# An antibody Fv against an HxlR-family regulator, variant by variant

The target is a transcriptional regulator of the HxlR family from Pseudomonadota; the sequence shown may be only one domain of it.

Target: MSIEPQQLPADCRRARDILARVGDKWTILLLMVLGDRRMRFTELHRAINGISERMLTVTLRNLEHDGILIRTVYLTIPPRVEYELSDRGRSFKLALAPIGRWVMENQTDIEEARERIRERSPEDSAVVDD

The binder is an antibody Fv, a heavy and a light variable domain, numbered sequentially along each chain.

Starting design: VH: EVQLVESGGGLVQPGGSLRLSCAASEFTYDELIYSWVRQAPGKGLEWVSVIIGKVNIYYADSVKGRFTISRDNSKNTLYLQMNSLRAEDTGVYYCARFDFSDRVYWGQGTLVTVSS VL: DIQMTQSPSSLSASVGDRVTITCQASQDVRYALNWYQQKPGKAPKLLIFDLYLSDTGVPSRFSASGSGTDFTFTISSLQPEDIATYYCHQGYDKHGTFGQGTRLEIK

Co-folded model of the target and the binder:
């Protein structure tokens, strides 16, 4: 007896590409940090602890390309560049908000569970002979 | 590191033309903002023109219709075509590059003198 | 256009002094106010942007404050390498305008 994987329609494969952005922690953090604000690259880089400039650049580019955020250029010297959520981006953030709240509420318990696992001896693991 | 080097300045009569060039040591393709800024002798800085990518081009009111900014990515070069030059266009012209990580790179400047 | 007026136009101070330069906009520019440093014979350098943000390499002795139409740039302890002309610049609209500059010299 075999279990066949569920085959996704072609439309679901396109949705997978969009959903893969949800799995990127930088995308979620960027949405939360932006909120209803307009923020510049330097502000975002400082607000998202641990993100590299390269990763922030890629994340911003992908989200702009998907229509989730808007890049606005003010014609000054230097040009001032700001990012904000589009209407689609605000909708996306709202859809993710319960997940974000859940993470914030469970973060400490998750870290404690991780510490218990790190403190386990390798001998506590299940061992399979043959 | 990115280096910008301006050239093409010189002495020209009112009504004349000059083309300034700004050579970059390396262009990052299509996502950079380039601008020209000028400084009259003993005066402050004045932005002149901005190009974003290939098609988003903006000019200060004082140069609209007379100056044309362009870029050639294959030559890593930014240009400013200056026509119908006036005495008030005299100054040092700098090119600047802004990348979207809020970094700004400046050239050393090239002198343009418009006089009889 | 939004006019930017700096004061003073020139300034002499001793090493270690606190230096203050003011800038006034002809209309409300909110916090879209930048400060540039230009050393003799060099290209201008952006020190402070959108009122209080700065690049990583900018010394902490440089700071700025203000809001709306009235802005202040401060060097808390003047160093010899700070000899330069300082410009305020509004980034509020697409035209962007510079002040006329403040030339800073060491006594």
């Amino acid at each position: 007896m075999s279990i066949e994987p569920q085959q996704l329609p072609a439309d679901c494969r396109r949705a997978r590409d969009i959903l893969a952005r949800v799995g990127d922690k930088w995308t979620i953090l960027l949405l939360m940090v932006l909120g209803d604000r307009r923020m510049r690259f330097t502000e975002l880089h400082r607000a998202i602890n641990g993100i590299s400039e390269r990763m922030l650049t890629v994340t911003l580019r992908n989200l702009e390309h998907d229509g989730i955020l808007i890049r606005t250029v003010y014609l000054t010297i230097p040009p001032r560049v700001e990012y904000e959520l589009s209407d689609r981006g605000r909708s996306f953030k709202l859809a993710l908000a319960p997940i974000g709240r859940w993470v914030m509420e469970n973060q400490t318990d998750i870290e404690e569970a991780r510490e218990r696992i790190r403190e386990r001896s390798p001998e506590d693991s299940a061992v399979v002979d043959d | 590191e990115v280096q910008l080097v301006e050239s093409g300045g010189g002495l020209v009569q009112p009504g004349g033309s000059l083309r300034l060039s700004c050579a970059a040591s390396e262009f990052t393709y299509d996502e950079l903002i380039y601008s020209w800024v000028r400084q009259a002798p003993g005066k402050g800085l004045e932005w002149v023109s901005v190009i974003i990518g290939k098609v988003n081009i903006y000019y200060a009111d004082s140069v609209k219709g007379r100056f044309t900014i362009s870029r050639d990515n294959s030559k890593n070069t930014l240009y400013l075509q200056m026509n119908s030059l006036r005495a008030e266009d005299t100054g040092v012209y700098y090119c600047a590059r802004f990348d979207f990580s809020d970094r700004v790179y400046w050239g050393q400047g090239t002198l343009v003198t418009v006089s009889s | 256009d939004i006019q930017m007026t700096q004061s003073p136009s020139s300034l002499s101070a001793s090493v270690g002094d606190r230096v203050t330069i003011t800038c006034q906009a002809s209309q409300d520019v909110r916090y879209a106010l930048n400060w540039y440093q230009q050393k003799p014979g060099k290209a201008p350098k952006l020190l402070i942007f959108d009122l209080y943000l700065s690049d990583t390499g900018v010394p902490s002795r440089f700071s700025a404050s203000g809001s709306g139409t009235d802005f202040t740039f401060t060097i808390s302890s003047l160093q010899p390498e700070d000899i330069a002309t300082y410009y305020c610049h509004q980034g509020y609209d697409k035209h962007g305008t510079f002040g006329q500059g403040t030339r800073l010299e060491i006594k």

The site on the target combined two kinds of surface. One was a greasy loop stretch, L75 to P79, with V81 on a strand nearby. The other was charged and mostly basic: R40, R46, R61, R71 and R80, with the acids E43 and E53 among them. In the starting design, heavy F98 lay against target P78 and P79, and heavy F100 against R71 and V81. Heavy D102 hydrogen-bonded to T42, heavy R103 paired with E53, and light D50 paired with R40. The structures and the binding effects described here were all computed, and only experiments could confirm them.

1. The first variant combined heavy I52L (CDR-H2), heavy F98N (CDR-H3), light G91K and light G96D (both CDR-L3). Against the starting design, it was predicted to be a poorer binder, so the start remained the best design so far. Heavy I52 had touched target V73, heavy F98 had covered P78 and P79, and the backbone of light G91 had hydrogen-bonded to R80; light G96 had made only slight contact with L75 and T76. None of the new side chains could be placed reliably. Trading an aromatic ring for a small polar group beside two prolines may have contributed, but the four changes cannot be separated.

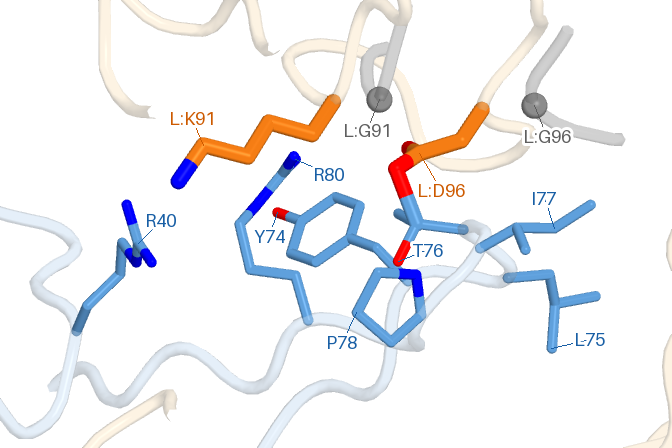
Light G91K and G96D, with the old side chains in gray, the new ones in orange and target residues R40, Y74, L75, T76, I77, P78 and R80 in blue. These views use one predicted model apiece and draw its polar contacts as dashes; a bond that most other predictions lack is treated as absent in the text.

2. Next came heavy Y58H (CDR-H2) with heavy S101T (CDR-H3). Relative to the best design so far, this pair probably bound better, by the model's estimate, and it was carried forward. Heavy H58 still rested on target L75, as Y58 had, and heavy T101 stayed against F41. Light L53 also gained contact with T42. Threonine's extra methyl group may have suited the ring of F41, though the pair was never split.

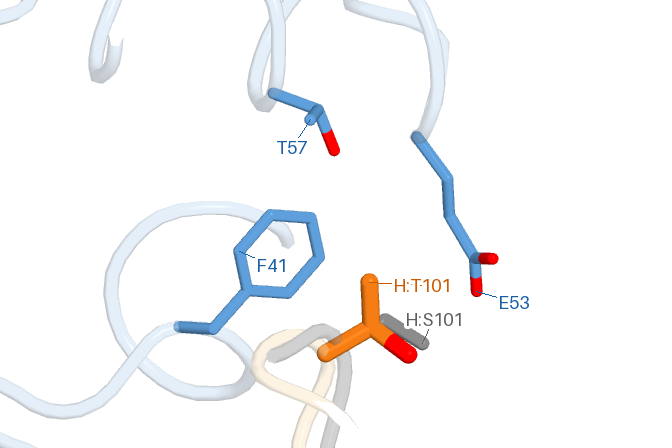
Heavy S101T beside target residues F41, E53 and T57.

3. This variant carried heavy F100S and T101I (CDR-H3), light A32L (CDR-L1) and light D50N (CDR-L2). With all four in the binder, predicted affinity for the target fell sharply, and the best design so far was kept. Heavy F100 had packed against target R71 and V81, heavy T101 against F41, and light D50 had formed a salt bridge with R40, while light A32 had only grazed R80. No replacement settled into a dependable position. Asparagine has no charge to offer R40, which is one plausible cost among several.

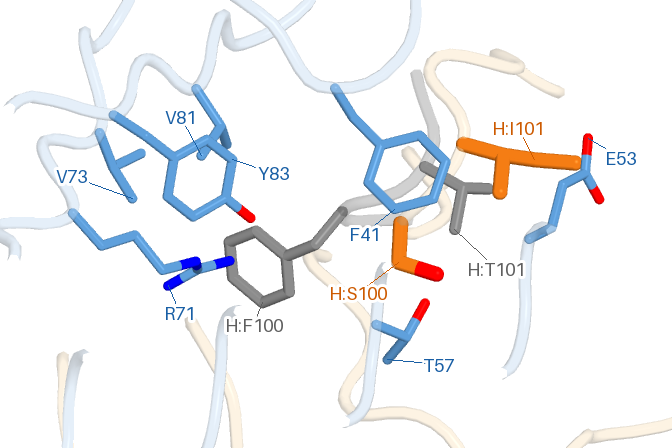
Heavy T101I and F100S near target residues F41, E53, T57, R71, V73, V81 and Y83.

4. Light S54H (CDR-L2) and light Y92L (CDR-L3) were tried together. The pair seemed to hurt binding badly, according to the prediction, and was not kept. Light S54 had made no steady contact with the target, and light Y92 had touched T76 and R80 only lightly. The new side chains had no trustworthy placement, so the contacts do not explain so large a drop.

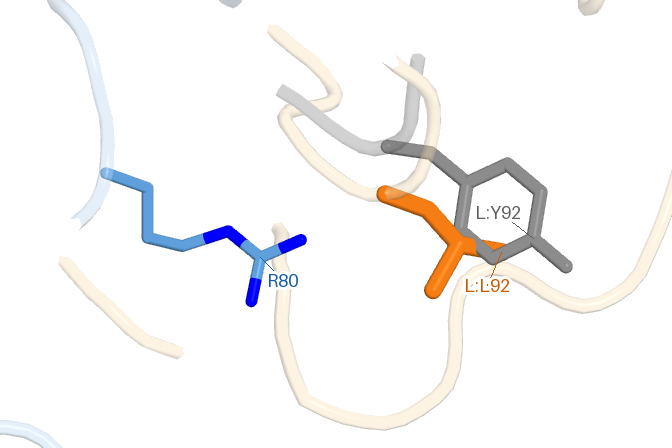
Light Y92L near target residue R80.

5. Heavy F98Y (CDR-H3) was paired with light G91Y (CDR-L3). Against the best design so far, the result was predicted to be a poorer binder, and it was set aside. Heavy F98 had by now covered target V81 as well as P78 and P79, and the backbone of light G91 had hydrogen-bonded to R80. Neither tyrosine was placed with confidence. A large side chain may simply have crowded the spot where glycine had sat, though F98Y could also have contributed.

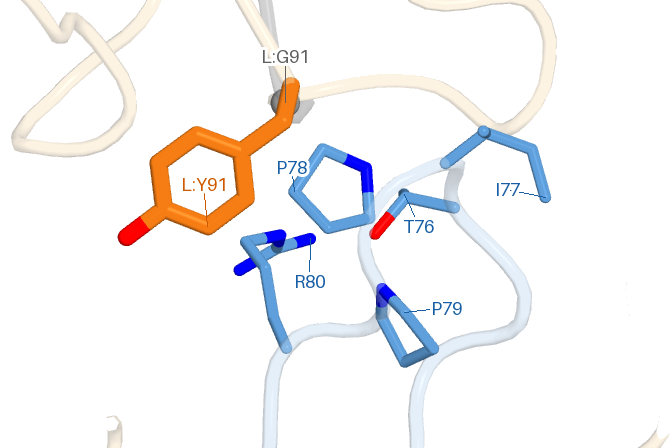
Light G91Y near target residues T76, I77, P78, P79 and R80.

6. Heavy F98Y returned, this time with light G96T (CDR-L3). Relative to the best design so far, the variant probably bound worse, again by prediction, and the earlier design stood. Here heavy Y98 kept the contacts of F98 with target P78, P79 and V81. Light T96 even gained some, packing on T76 and hydrogen-bonding through its side chain to the backbone of I77, while light L53 lost its contact with T42. Tyrosine's added hydroxyl may have fitted poorly against so greasy a patch, but the contacts alone do not settle it.

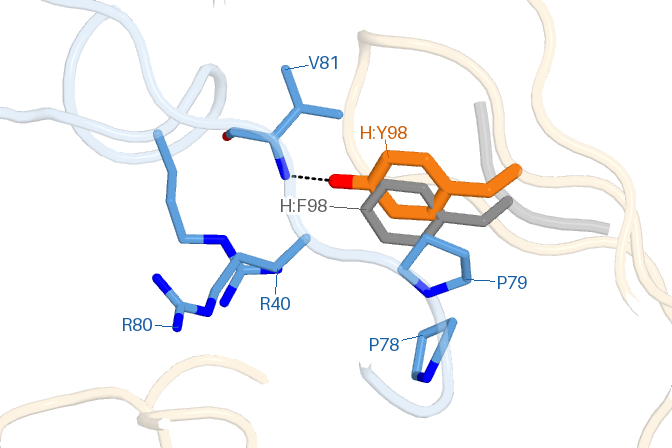
Heavy F98Y near target residues R40, P78, P79, R80 and V81.

7. Two CDR-H3 changes followed, heavy F98Q and heavy V104L. When they were put into the binder, predicted affinity fell by a wide margin, and neither was retained. Heavy F98 had covered target P78, P79 and V81, and heavy V104 had added to the cover on P78. Neither new side chain had a reliable position. Glutamine offers no aromatic ring to this greasy surface, a likely handicap, although V104L may share the blame.

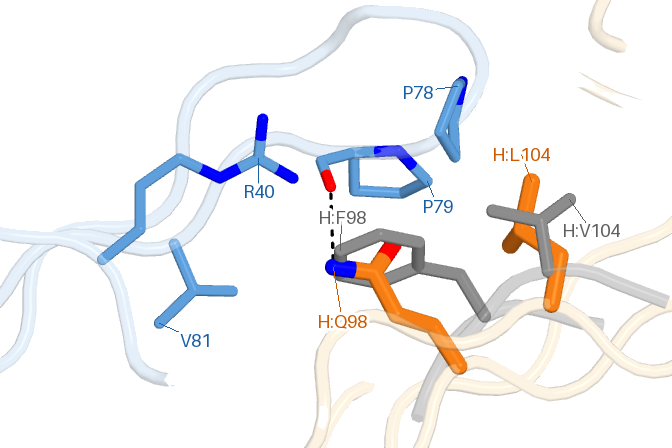
Heavy F98Q and V104L near target residues R40, P78, P79 and V81.

8. Light S54A (CDR-L2) and light G96S (CDR-L3) made up the next variant. The pair seemed to hurt binding in the model, and the best design so far did not change. Light position 54 had no steady contact with the target before or after. Light S96 gained contact with T76, where G96 had none. An added contact accompanied a poorer prediction, and nothing in the interface explains why.

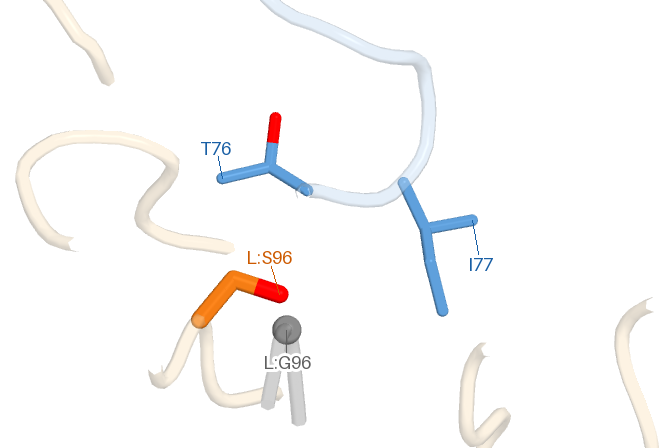
Light G96S near target residues T76 and I77.

9. Light F49Y was a single change, at a framework position beside CDR-L2. Against the best design so far, it was predicted to give a poorer binder, so F49 was kept. Light F49 had packed on target R40; Y49 packed on T42 instead, and light L53 lost its own contact with T42. The added hydroxyl, small as it is, probably upset how the ring fitted there.

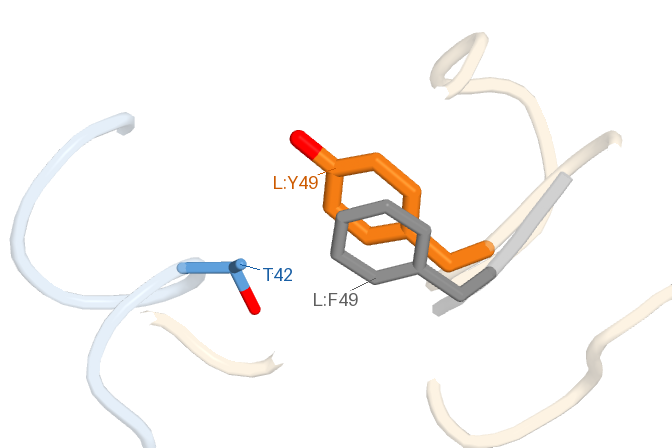
Light F49Y near target residue T42, with the old binder laid onto the new pose.

10. Four heavy-chain changes came together: I33M and Y34Q in CDR-H1, F100E and R103K in CDR-H3. Relative to the best design so far, this variant probably bound better, on the computed evidence, and it was carried forward. Heavy E100 replaced packing on target R71 and V81 with salt bridges to R61 and R71. Heavy K103 kept the salt bridge to E53, M33 stayed on P79 but left V73, and position 34 had no steady contact either way. The whole pose shifted: light D50 gained a salt bridge with R80, while heavy E31 lost one with R71. A negative charge among arginines is the most natural explanation, but the four were not tested apart.

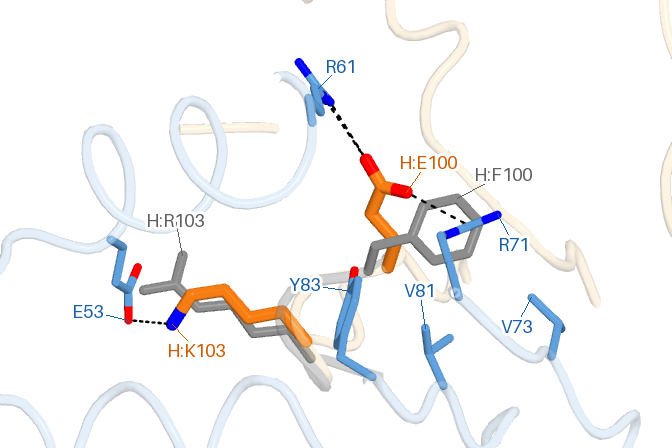
Heavy F100E and R103K near target residues E53, R61, R71, V73, V81 and Y83.

11. Light position 49 was changed again, alone, with F49H. When histidine went into the binder, predicted affinity dropped steeply, and F49 stayed. The phenylalanine had packed on target R40 and T42; the histidine could not be placed confidently. Its smaller, more polar ring was probably a poor substitute.

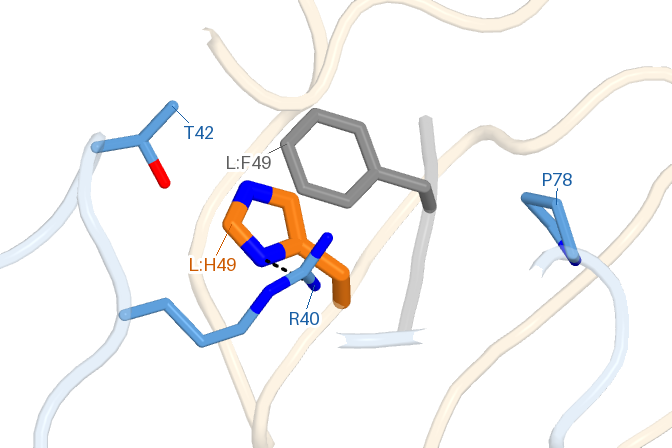
Light F49H near target residues R40, T42 and P78.

12. Light A32F, in CDR-L1, was also tested alone. The change seemed to help binding, according to the prediction, and became part of the best design so far. Light A32 had packed on target T76; F32 packed on R80. Around it, heavy V50 gained contact with I77, light L53 with T42, and light D93 a backbone-to-backbone hydrogen bond with I77. In exchange, light N34 lost a hydrogen bond to the backbone of I77, light H89 its packing on I77, and light D50 its salt bridge with R80. A broad aromatic ring can cover an arginine side chain well, which probably outweighed those losses.

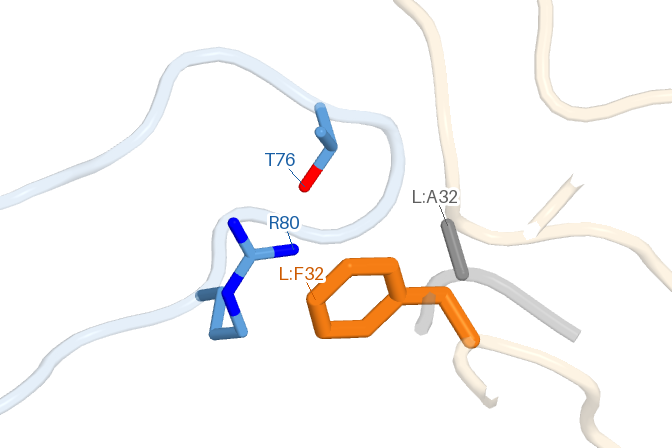
Light A32F near target residues T76 and R80.

13. Heavy D30L, in CDR-H1, was another single change. Against the best design so far, it was predicted to leave binding about the same, and it was not carried forward. Heavy D30 had formed a salt bridge with target R61; L30 only brushed T57 and R61, and heavy L32 lost its packing on V81. That salt bridge probably contributed little overall.

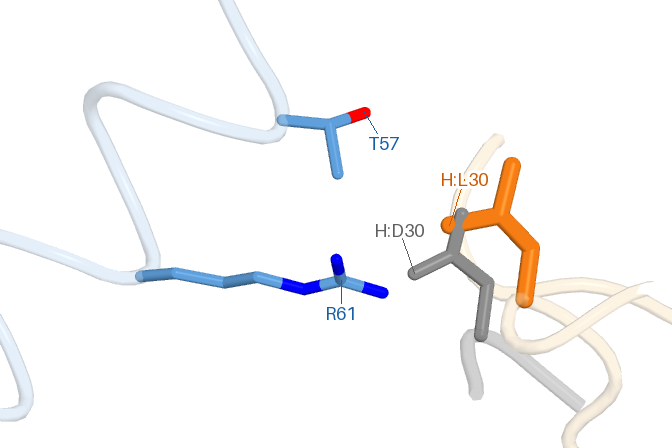
Heavy D30L near target residues T57 and R61.

14. The last variant joined heavy N56I (CDR-H2), heavy E100D (CDR-H3), and light Y52K and S54L (both CDR-L2). Relative to the best design so far, it probably bound far worse, by prediction, and was dropped. Heavy I56 still packed on target L75, and heavy D100 kept the salt bridge with R71. The backbone of light L54 gained a hydrogen bond to R46, but light K52 lost a slight contact there, heavy V50 let go of I77, and light L53 let go of T42. Bringing a positive lysine near R46 may have been unfavorable, though any of the four could be responsible.

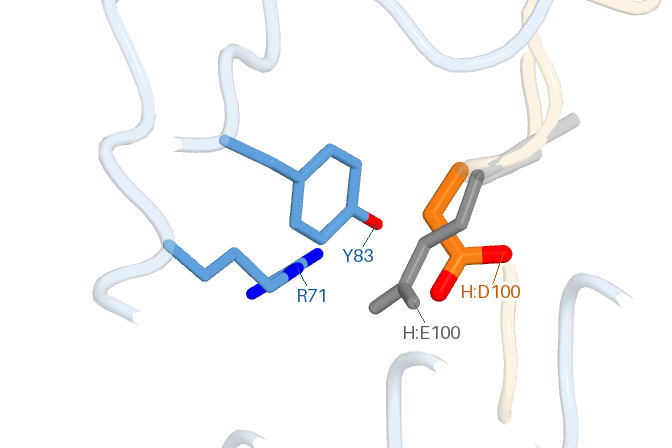
Heavy E100D near target residues R71 and Y83.

The best design overall was therefore the one reached with light A32F. It also carried heavy I33M, Y34Q, Y58H, F100E, S101T and R103K, and was predicted to bind far better than the start, with moderate confidence in its interface.

Final design: VH: EVQLVESGGGLVQPGGSLRLSCAASEFTYDELMQSWVRQAPGKGLEWVSVIIGKVNIHYADSVKGRFTISRDNSKNTLYLQMNSLRAEDTGVYYCARFDETDKVYWGQGTLVTVSS VL: DIQMTQSPSSLSASVGDRVTITCQASQDVRYFLNWYQQKPGKAPKLLIFDLYLSDTGVPSRFSASGSGTDFTFTISSLQPEDIATYYCHQGYDKHGTFGQGTRLEIK

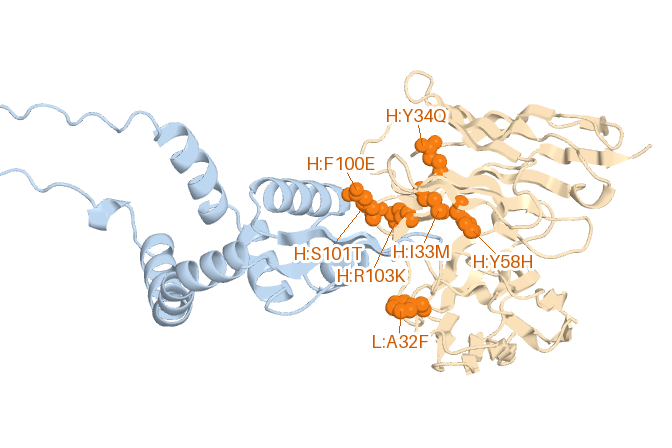
The whole final complex, with the target in pale blue, the binder in pale orange and the side chains that differ from the start as orange spheres.

What does this target want from a binder? The clearest lessons come from changes made alone. The predictions favor phenylalanine at light 49, against target R40 and T42, where both tyrosine and histidine did worse. They also favor phenylalanine at light 32, against R80. Heavy 30 looks tolerant, since losing its charge made little difference.

Other lessons are less certain because changes came together. Heavy 98 faces P78 and P79, and phenylalanine is the safest choice there: asparagine, glutamine and tyrosine all appeared in poorer variants. An acid at heavy 100 suits R71, and a base at heavy 103 suits E53. Heavy D102 and light D50, which pair with R40 in the final model, look worth keeping, though D102 was never changed and D50 only in a group. Threonine at heavy 101, against F41, came in with a favorable pair. Glycine seems the prudent choice at light 91 and 96, where every replacement tried was in a poorer variant. The predictions advise against polar groups on the proline patch and extra positive charge near the arginines, and they show that a gained contact does not guarantee a better binder.